The starting design was a 63-residue minibinder that laid two helices against a PRD domain-containing protein from Pediococcus parvulus.

Target sequence: MHFINAKGVDAESDPTDTLSMKVNRIVNAVFKEYGIKRNLNNQNYFDRLMIHLQYLVERVQNKTLDDHVLNNNIEQDFHRLYPKSYEISGKICGQLESNLKITLNENERVYFIIHIQRLIQESENVLP

Starting binder sequence: SSLREISRAANRFLDTPHDLVAAQHRLRNAPKSHPNIPRYKRDVRRAQRAHNRARADLERALQ

Backbone model:
Amino acid sequence: MHFINAKGVDAESDPTDTLSMKVNRIVNAVFKEYGIKRNLNNQNYFDRLMIHLQYLVERVQNKTLDDHVLNNNIEQDFHRLYPKSYEISGKICGQLESNLKITLNENERVYFIIHIQRLIQESENVLP
Amino acid sequence: SSLREISRAANRFLDTPHDLVAAQHRLRNAPKSHPNIPRYKRDVRRAQRAHNRARADLERALQ
């Protein structure tokens, strides 16, 4: 972020803070709140989430957030099926939207729900 | 649909945005007269269609 006035007051940090660092900090704070940690059982899913965050940052920087979707209630279906993952990803998405001044559409929110479900499930077959 | 079918559809829905981003990146970063620009445009369209199909498949699996 290279503004004449790049320094933020609230959710923005010092001028050297990259978008990627902000995104990672938000996600890690929510993970700490919910006790989500990288371990041997979830490390591949954790790595895939980290890659997703890199792509999300690129989409935000390039203004290419996914907005072309068939409108069904996929998010409501995941809310019913995976209420904990829905809750955790909702907090992440809400903080991303507020801190980054962006809007995440249903697809972007569902990506997070799927990622979080894969991280918090250990023996379920739903999202291998 | 079974939980296994939902899981497979969700994985495709999650993975196809990565292909789309990669294709968009190649097109965006190519010099404007690059001889492969038509191919890069086709790759973006193909990746977009794949993601659209993955979403439709997930919608169907959730019914």

Along the first helix, binder A10, F13, L14 and P17 covered the target surface around Y111 and I114, and binder D15 paired with target R48. Binder H18, V21, H25 and R28 continued toward target Y55, E58 and R59. From the second helix, binder H51 reached target Y111, while binder R55, L58, E59 and L62 met the region around target I74.

All structures and effects on binding described here came from computation, not experiment. Each mutant was built from the running best, initially the starting design, and its replacements, always in the binder, were carried forward only where stated.

H18M/V21S altered two residues that lay against target Y55, with V21 also touching target R59. The prediction was that, should the pair be adopted, the target would be held far more tightly, and it became the running best. M18 reached target I51 and H52, while S21 stayed beside target Y55 and hydrogen-bonded to target R59. A flexible nonpolar chain and a small hydroxyl plausibly suited these neighboring sites, although their contributions were not separated.

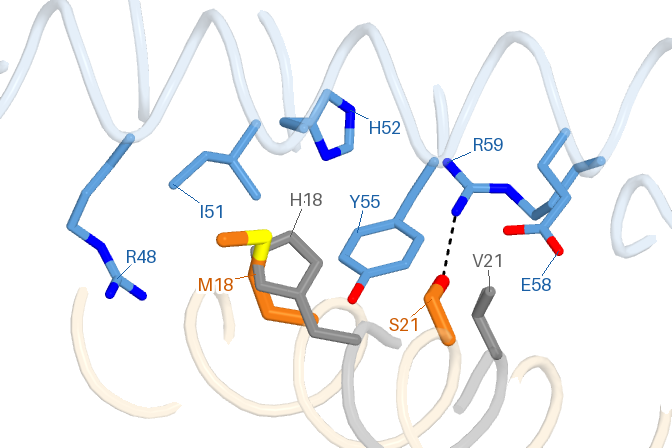
H18M/V21S beside target I51, H52, Y55 and R59, with old side chains gray, new ones orange and target residues blue. Here and below, any dashes link polar atoms that lie close in one sampled model; only those that persist from model to model count as bonds in the text.

L3Y/M18Y replaced a leucine that grazed target L81 and Y82, and the methionine against target I51 and H52. The modelled effect was a probable impairment. Y3 contacted target L81, and Y18 exchanged target H52 for Y55. A rigid ring may have fitted position 18 less well than methionine.

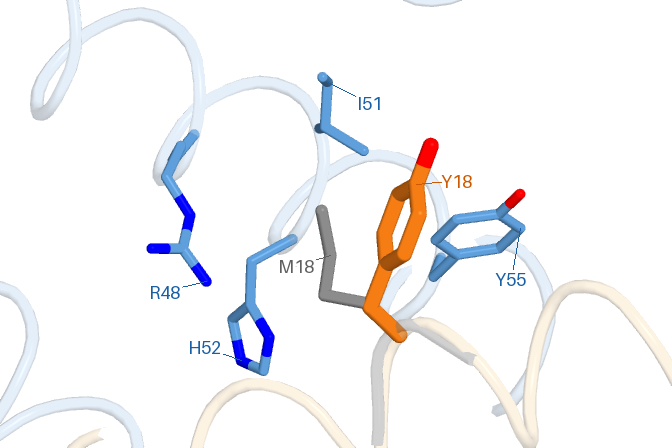
M18Y with target R48, I51, H52 and Y55.

A10V/L58R changed an alanine touching target F78 and I114 and a leucine touching target I74 and F78. Predicted binding was greatly weakened relative to the running best. The mutant could not be placed reliably on the target. Extra bulk and a positive charge in this hydrophobic patch were both plausible causes.

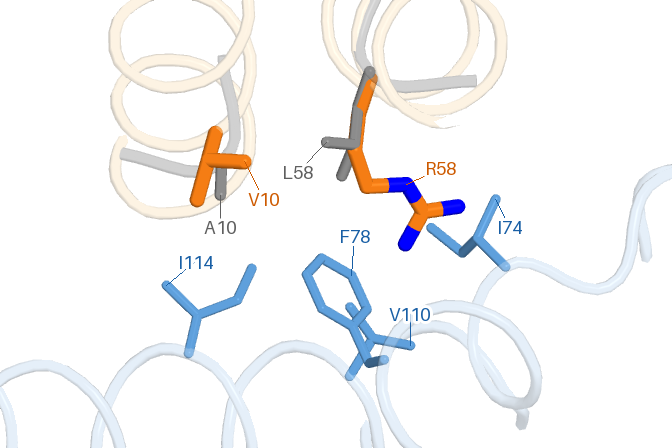
A10V/L58R laid onto the earlier design's pose, with target I74, F78, V110 and I114.

In N11D/R55K, the original asparagine only brushed target I114 and R118. The arginine had lain along target L70 and I74, hydrogen-bonded to target N107 and the N72 backbone, and formed a salt bridge with target E106. The pair was expected to lower affinity. D11 gained a salt bridge to target R118, but K55 lost the links to target E106 and N72. Lysine apparently could not bridge as many partners as arginine's broad guanidinium group.

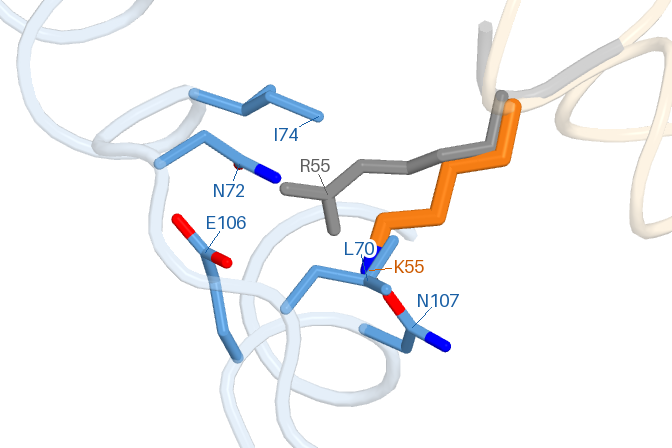
R55K with target L70, N72, I74, E106 and N107.

L3P/L14D removed the peripheral L3 and a leucine resting on target Y111, I114 and H115. The modelled interface was plausibly as stable as before. P3 made no lasting contact, whereas D14 left target Y111 but hydrogen-bonded to target H115 and paired with target R118. These polar bonds may have offset the lost hydrophobic contact.

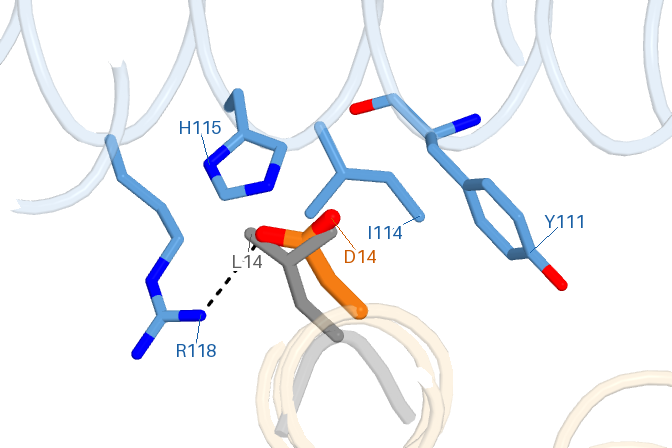
L14D with target Y111, I114, H115 and R118.

F13V/R28Y replaced the ring covering target V110, Y111 and I114, and an arginine that paired with target E58 and touched target N62. With this mutant, computed binding came out far weaker than for the running best. V13 no longer reached target V110, and Y28 traded the salt bridge for a hydrogen bond to target N62. Valine probably underfilled the phenylalanine site, though Y28 may also have contributed.

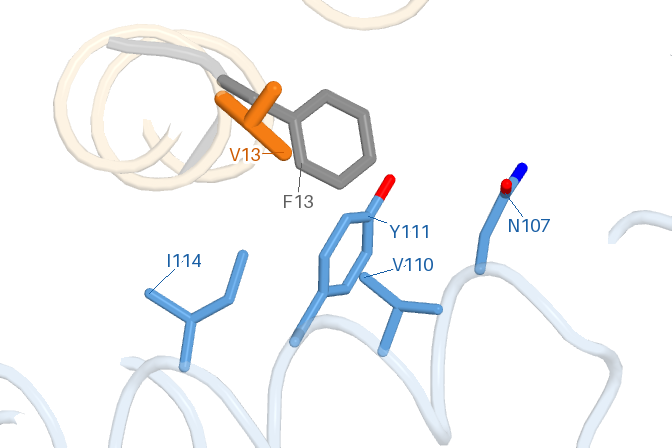
F13V with target N107, V110, Y111 and I114.

A10V/S21M enlarged the alanine beside target F78 and I114 and the serine bonded to target R59. If it were adopted, the target was predicted to be held more weakly. V10 lost target F78, while M21 touched target Y55, E58 and R59 without the hydrogen bond. Both mutants containing V10 had fared poorly, suggesting little spare room there, although neither isolated it.

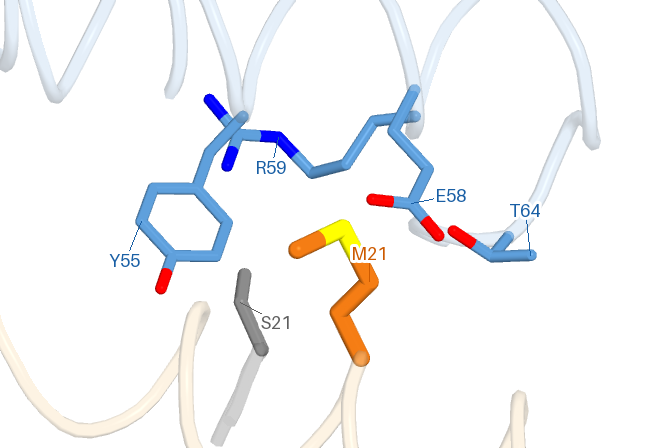
S21M with target Y55, E58, R59 and T64.

E59D/L62A shortened a glutamate lying against target N72 and I74 and a leucine spanning target I74, D77 and F78. The computed verdict was a probable impairment. D59 hydrogen-bonded to target N72, and A62 retained only target F78. Neither still covered target I74, which may have explained the decline.

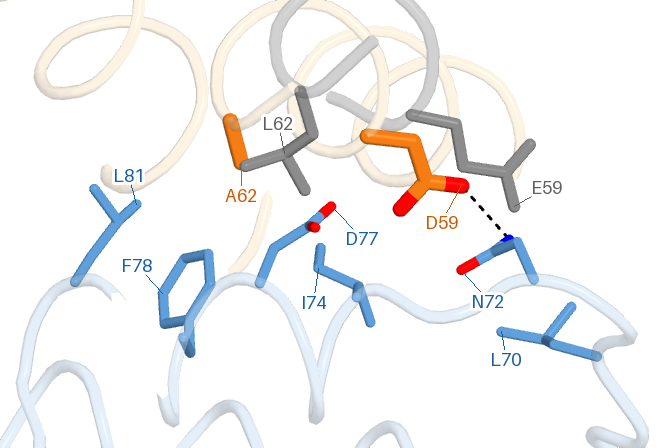
E59D/L62A with target L70, N72, I74, D77, F78 and L81.

F13Q/N29S changed the ring over target V110, Y111 and I114, together with an asparagine that had no regular partner. The binding prediction was sharply weakened relative to the running best. No dependable binding mode emerged. A polar amide on this largely nonpolar surface seemed the likelier cause.

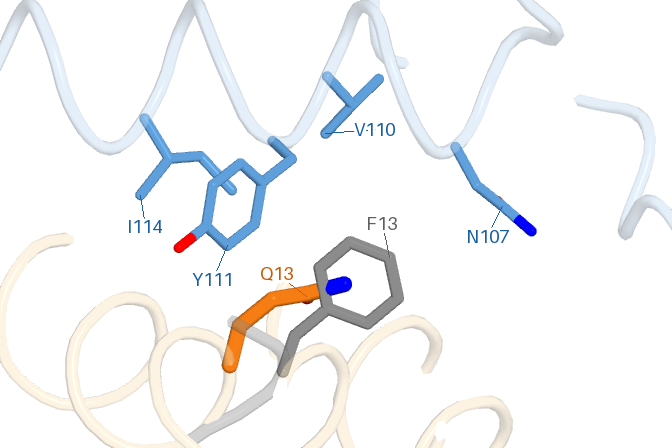
F13Q with target N107, V110, Y111 and I114.

L14M/R55N replaced the leucine on target Y111, I114 and H115 and the arginine linking target N72, E106 and N107. It was expected to lower affinity substantially. The binder's position became uncertain. Asparagine lacked arginine's reach and charge, consistent with the lysine mutant, but an effect of M14 could not be excluded.

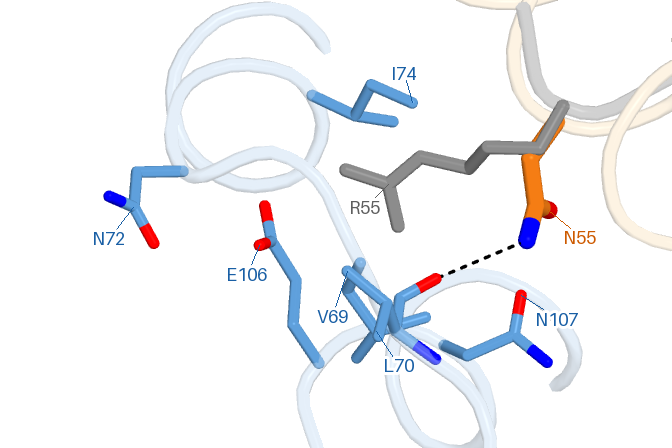
R55N with target V69, L70, N72, I74, E106 and N107.

E59S/Q63D altered the glutamate against target N72 and I74 and the terminal glutamine, which skimmed target N72. The predicted interface was plausibly less stable. S59 kept only target I74, D63 had no persistent partner, and binder R55 lost its bond to the target N72 backbone. As with aspartate, a shorter chain at position 59 may have supported this target loop less well.

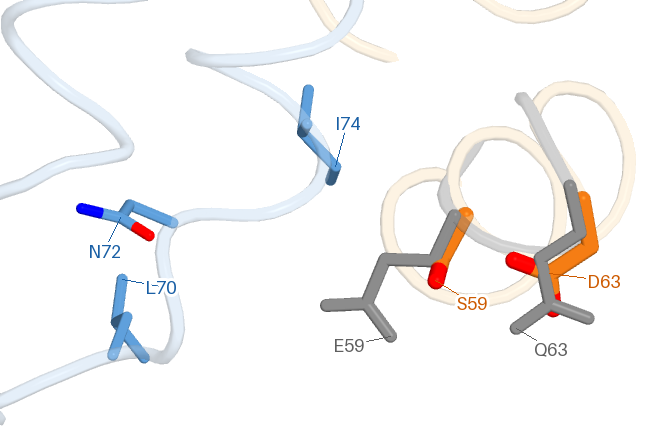
E59S/Q63D with target L70, N72 and I74.

F13M/S21L put aliphatic chains in place of the ring on target V110, Y111 and I114 and the serine beside target Y55 and R59. With these replacements, modelled binding came out much weaker than for the running best. The complex had no trustworthy geometry. Hydrophobicity alone may have been insufficient at position 13, and leucine could not supply serine's hydrogen bond.

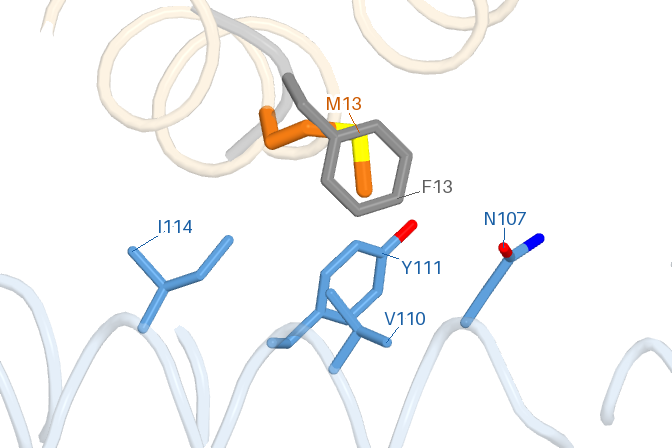
F13M with target N107, V110, Y111 and I114.

P17N/R28L replaced a proline touching target Y111 and the arginine beside target E58 and N62. Should these be adopted, the model indicated, the target would be held more tightly, and this mutant became the running best. N17 added a hydrogen bond to target Y111, while L28 lay against target E58 and N62 with no salt bridge. The new bond, or relief of proline's strain on the helix, may have helped, but neither replacement was tested alone.

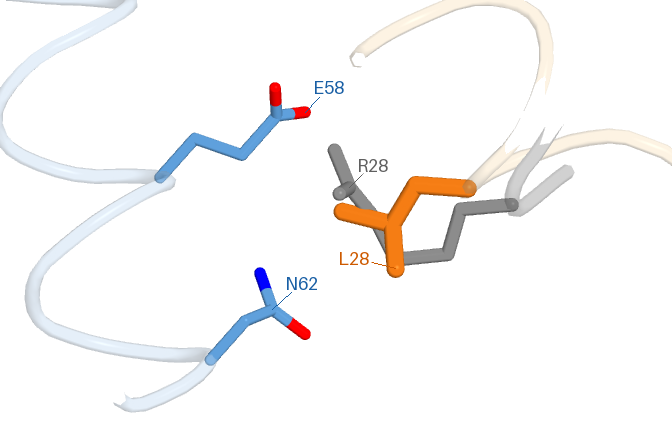
R28L with target E58 and N62.

L14E/Q48R changed the leucine now touching target Y111, I114, H115 and R118, and a glutamine without steady contacts. Its predicted effect was a probable impairment. E14 formed salt bridges with target R48 and R118, while binder R48 only skirted target D66 and H68. However, binder N17 and H51 lost their hydrogen bonds to target Y111, and binder A10 left target F78, perhaps outweighing the new ion pairs.

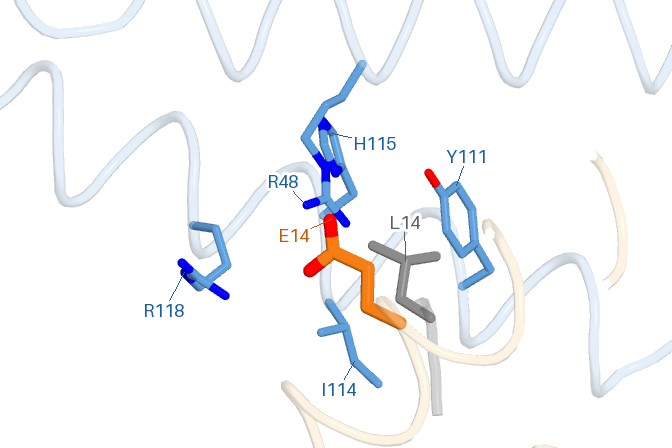
L14E with target R48, Y111, I114, H115 and R118.

S7E/L14E combined the same leucine replacement with one at a serine that made no consistent contact. Computed binding was weakened relative to the running best. E7 hydrogen-bonded to target Y82 and E14 paired with target R48, but the same links to target Y111 and F78 disappeared. Since the shorter aspartate had been tolerated in an earlier mutant, glutamate's fit seemed more suspect than its charge.

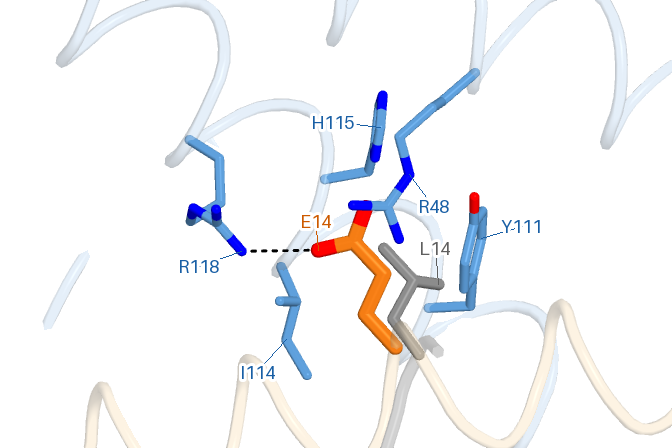
L14E with target R48, Y111, I114, H115 and R118.

S7E/L20K changed two residues with no sustained target contact. It was expected to leave affinity intact. E7 lightly approached target Y82 and Q121, and K20 remained unengaged. The apparent tolerance of E7 pointed to L14E as the liability in the preceding mutant.

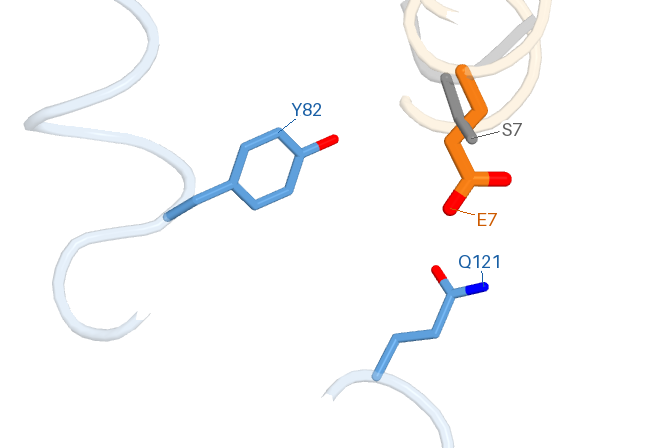
S7E with target Y82 and Q121.

N17F/M18L replaced the asparagine bonded to target Y111 and the methionine against target I51, H52 and Y55. The computed interface was plausibly as stable as before. F17 spread over target H52, R59 and Y111, and L18 touched target R48 and H52. The ring's wider coverage may have balanced the loss of hydrogen bonds from binder positions 17 and 21.

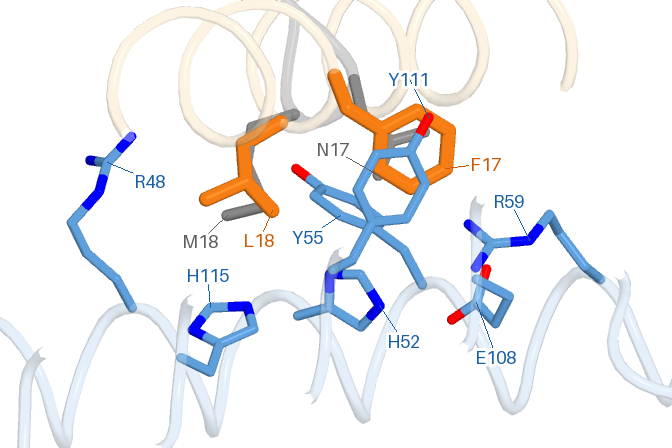
N17F/M18L with target R48, H52, Y55, R59, Y111 and H115.

F13L/H25G removed the ring now contacting target N107, V110, Y111 and I114, and a histidine that touched target Y55 and hydrogen-bonded to target E58. With this pair, predicted binding came out weaker than for the running best. L13 retained only target Y111, and G25 had no lasting contact. Reduced coverage at both sites, and glycine's low helix propensity, were reasonable explanations.

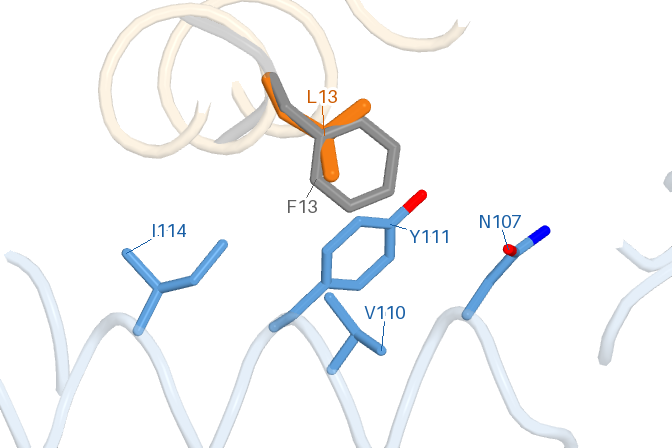
F13L with target N107, V110, Y111 and I114.

The best design overall carried P17N/H18M/V21S/R28L. It was predicted to bind far better than the starting design, and its interface was modelled with confidence.

Final binder sequence: SSLREISRAANRFLDTNMDLSAAQHRLLNAPKSHPNIPRYKRDVRRAQRAHNRARADLERALQ

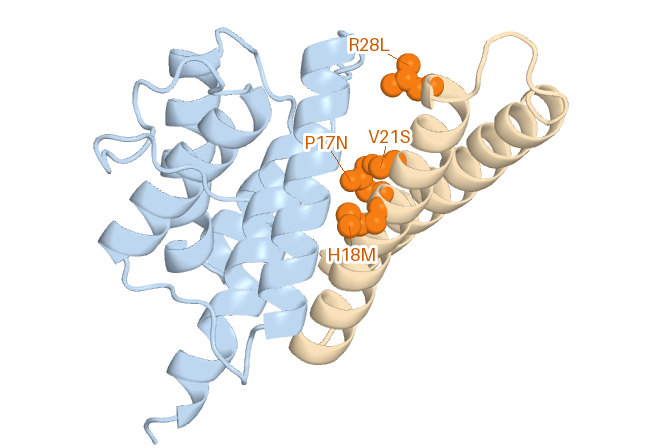
The whole final complex, with the target pale blue, the binder pale orange and side chains that differ from the start as orange spheres.

Because replacements came in pairs, preferences at single positions remained inferences. The predictions favored a hydrophobic center, with binder F13 over target V110, Y111 and I114, a small A10 beside target F78, and L14 against target Y111 and H115. On the second helix, they favored keeping arginine at 55 for target E106 and N107, glutamate at 59 for target N72, and leucines at 58 and 62 near target F78 and I74.

Toward target Y55, the favored binder had a flexible nonpolar residue at 18, a small hydroxyl at 21 for target R59, and histidine at 25. Asparagine at 17, bonded to target Y111, was favored together with leucine at 28. The predictions argued against giving up the ring at 13, enlarging 10 or 21, shortening 55, 59 or 62, and placing arginine at 58 or glutamate at 14. New salt bridges did not improve predicted binding when they came at the cost of existing contacts.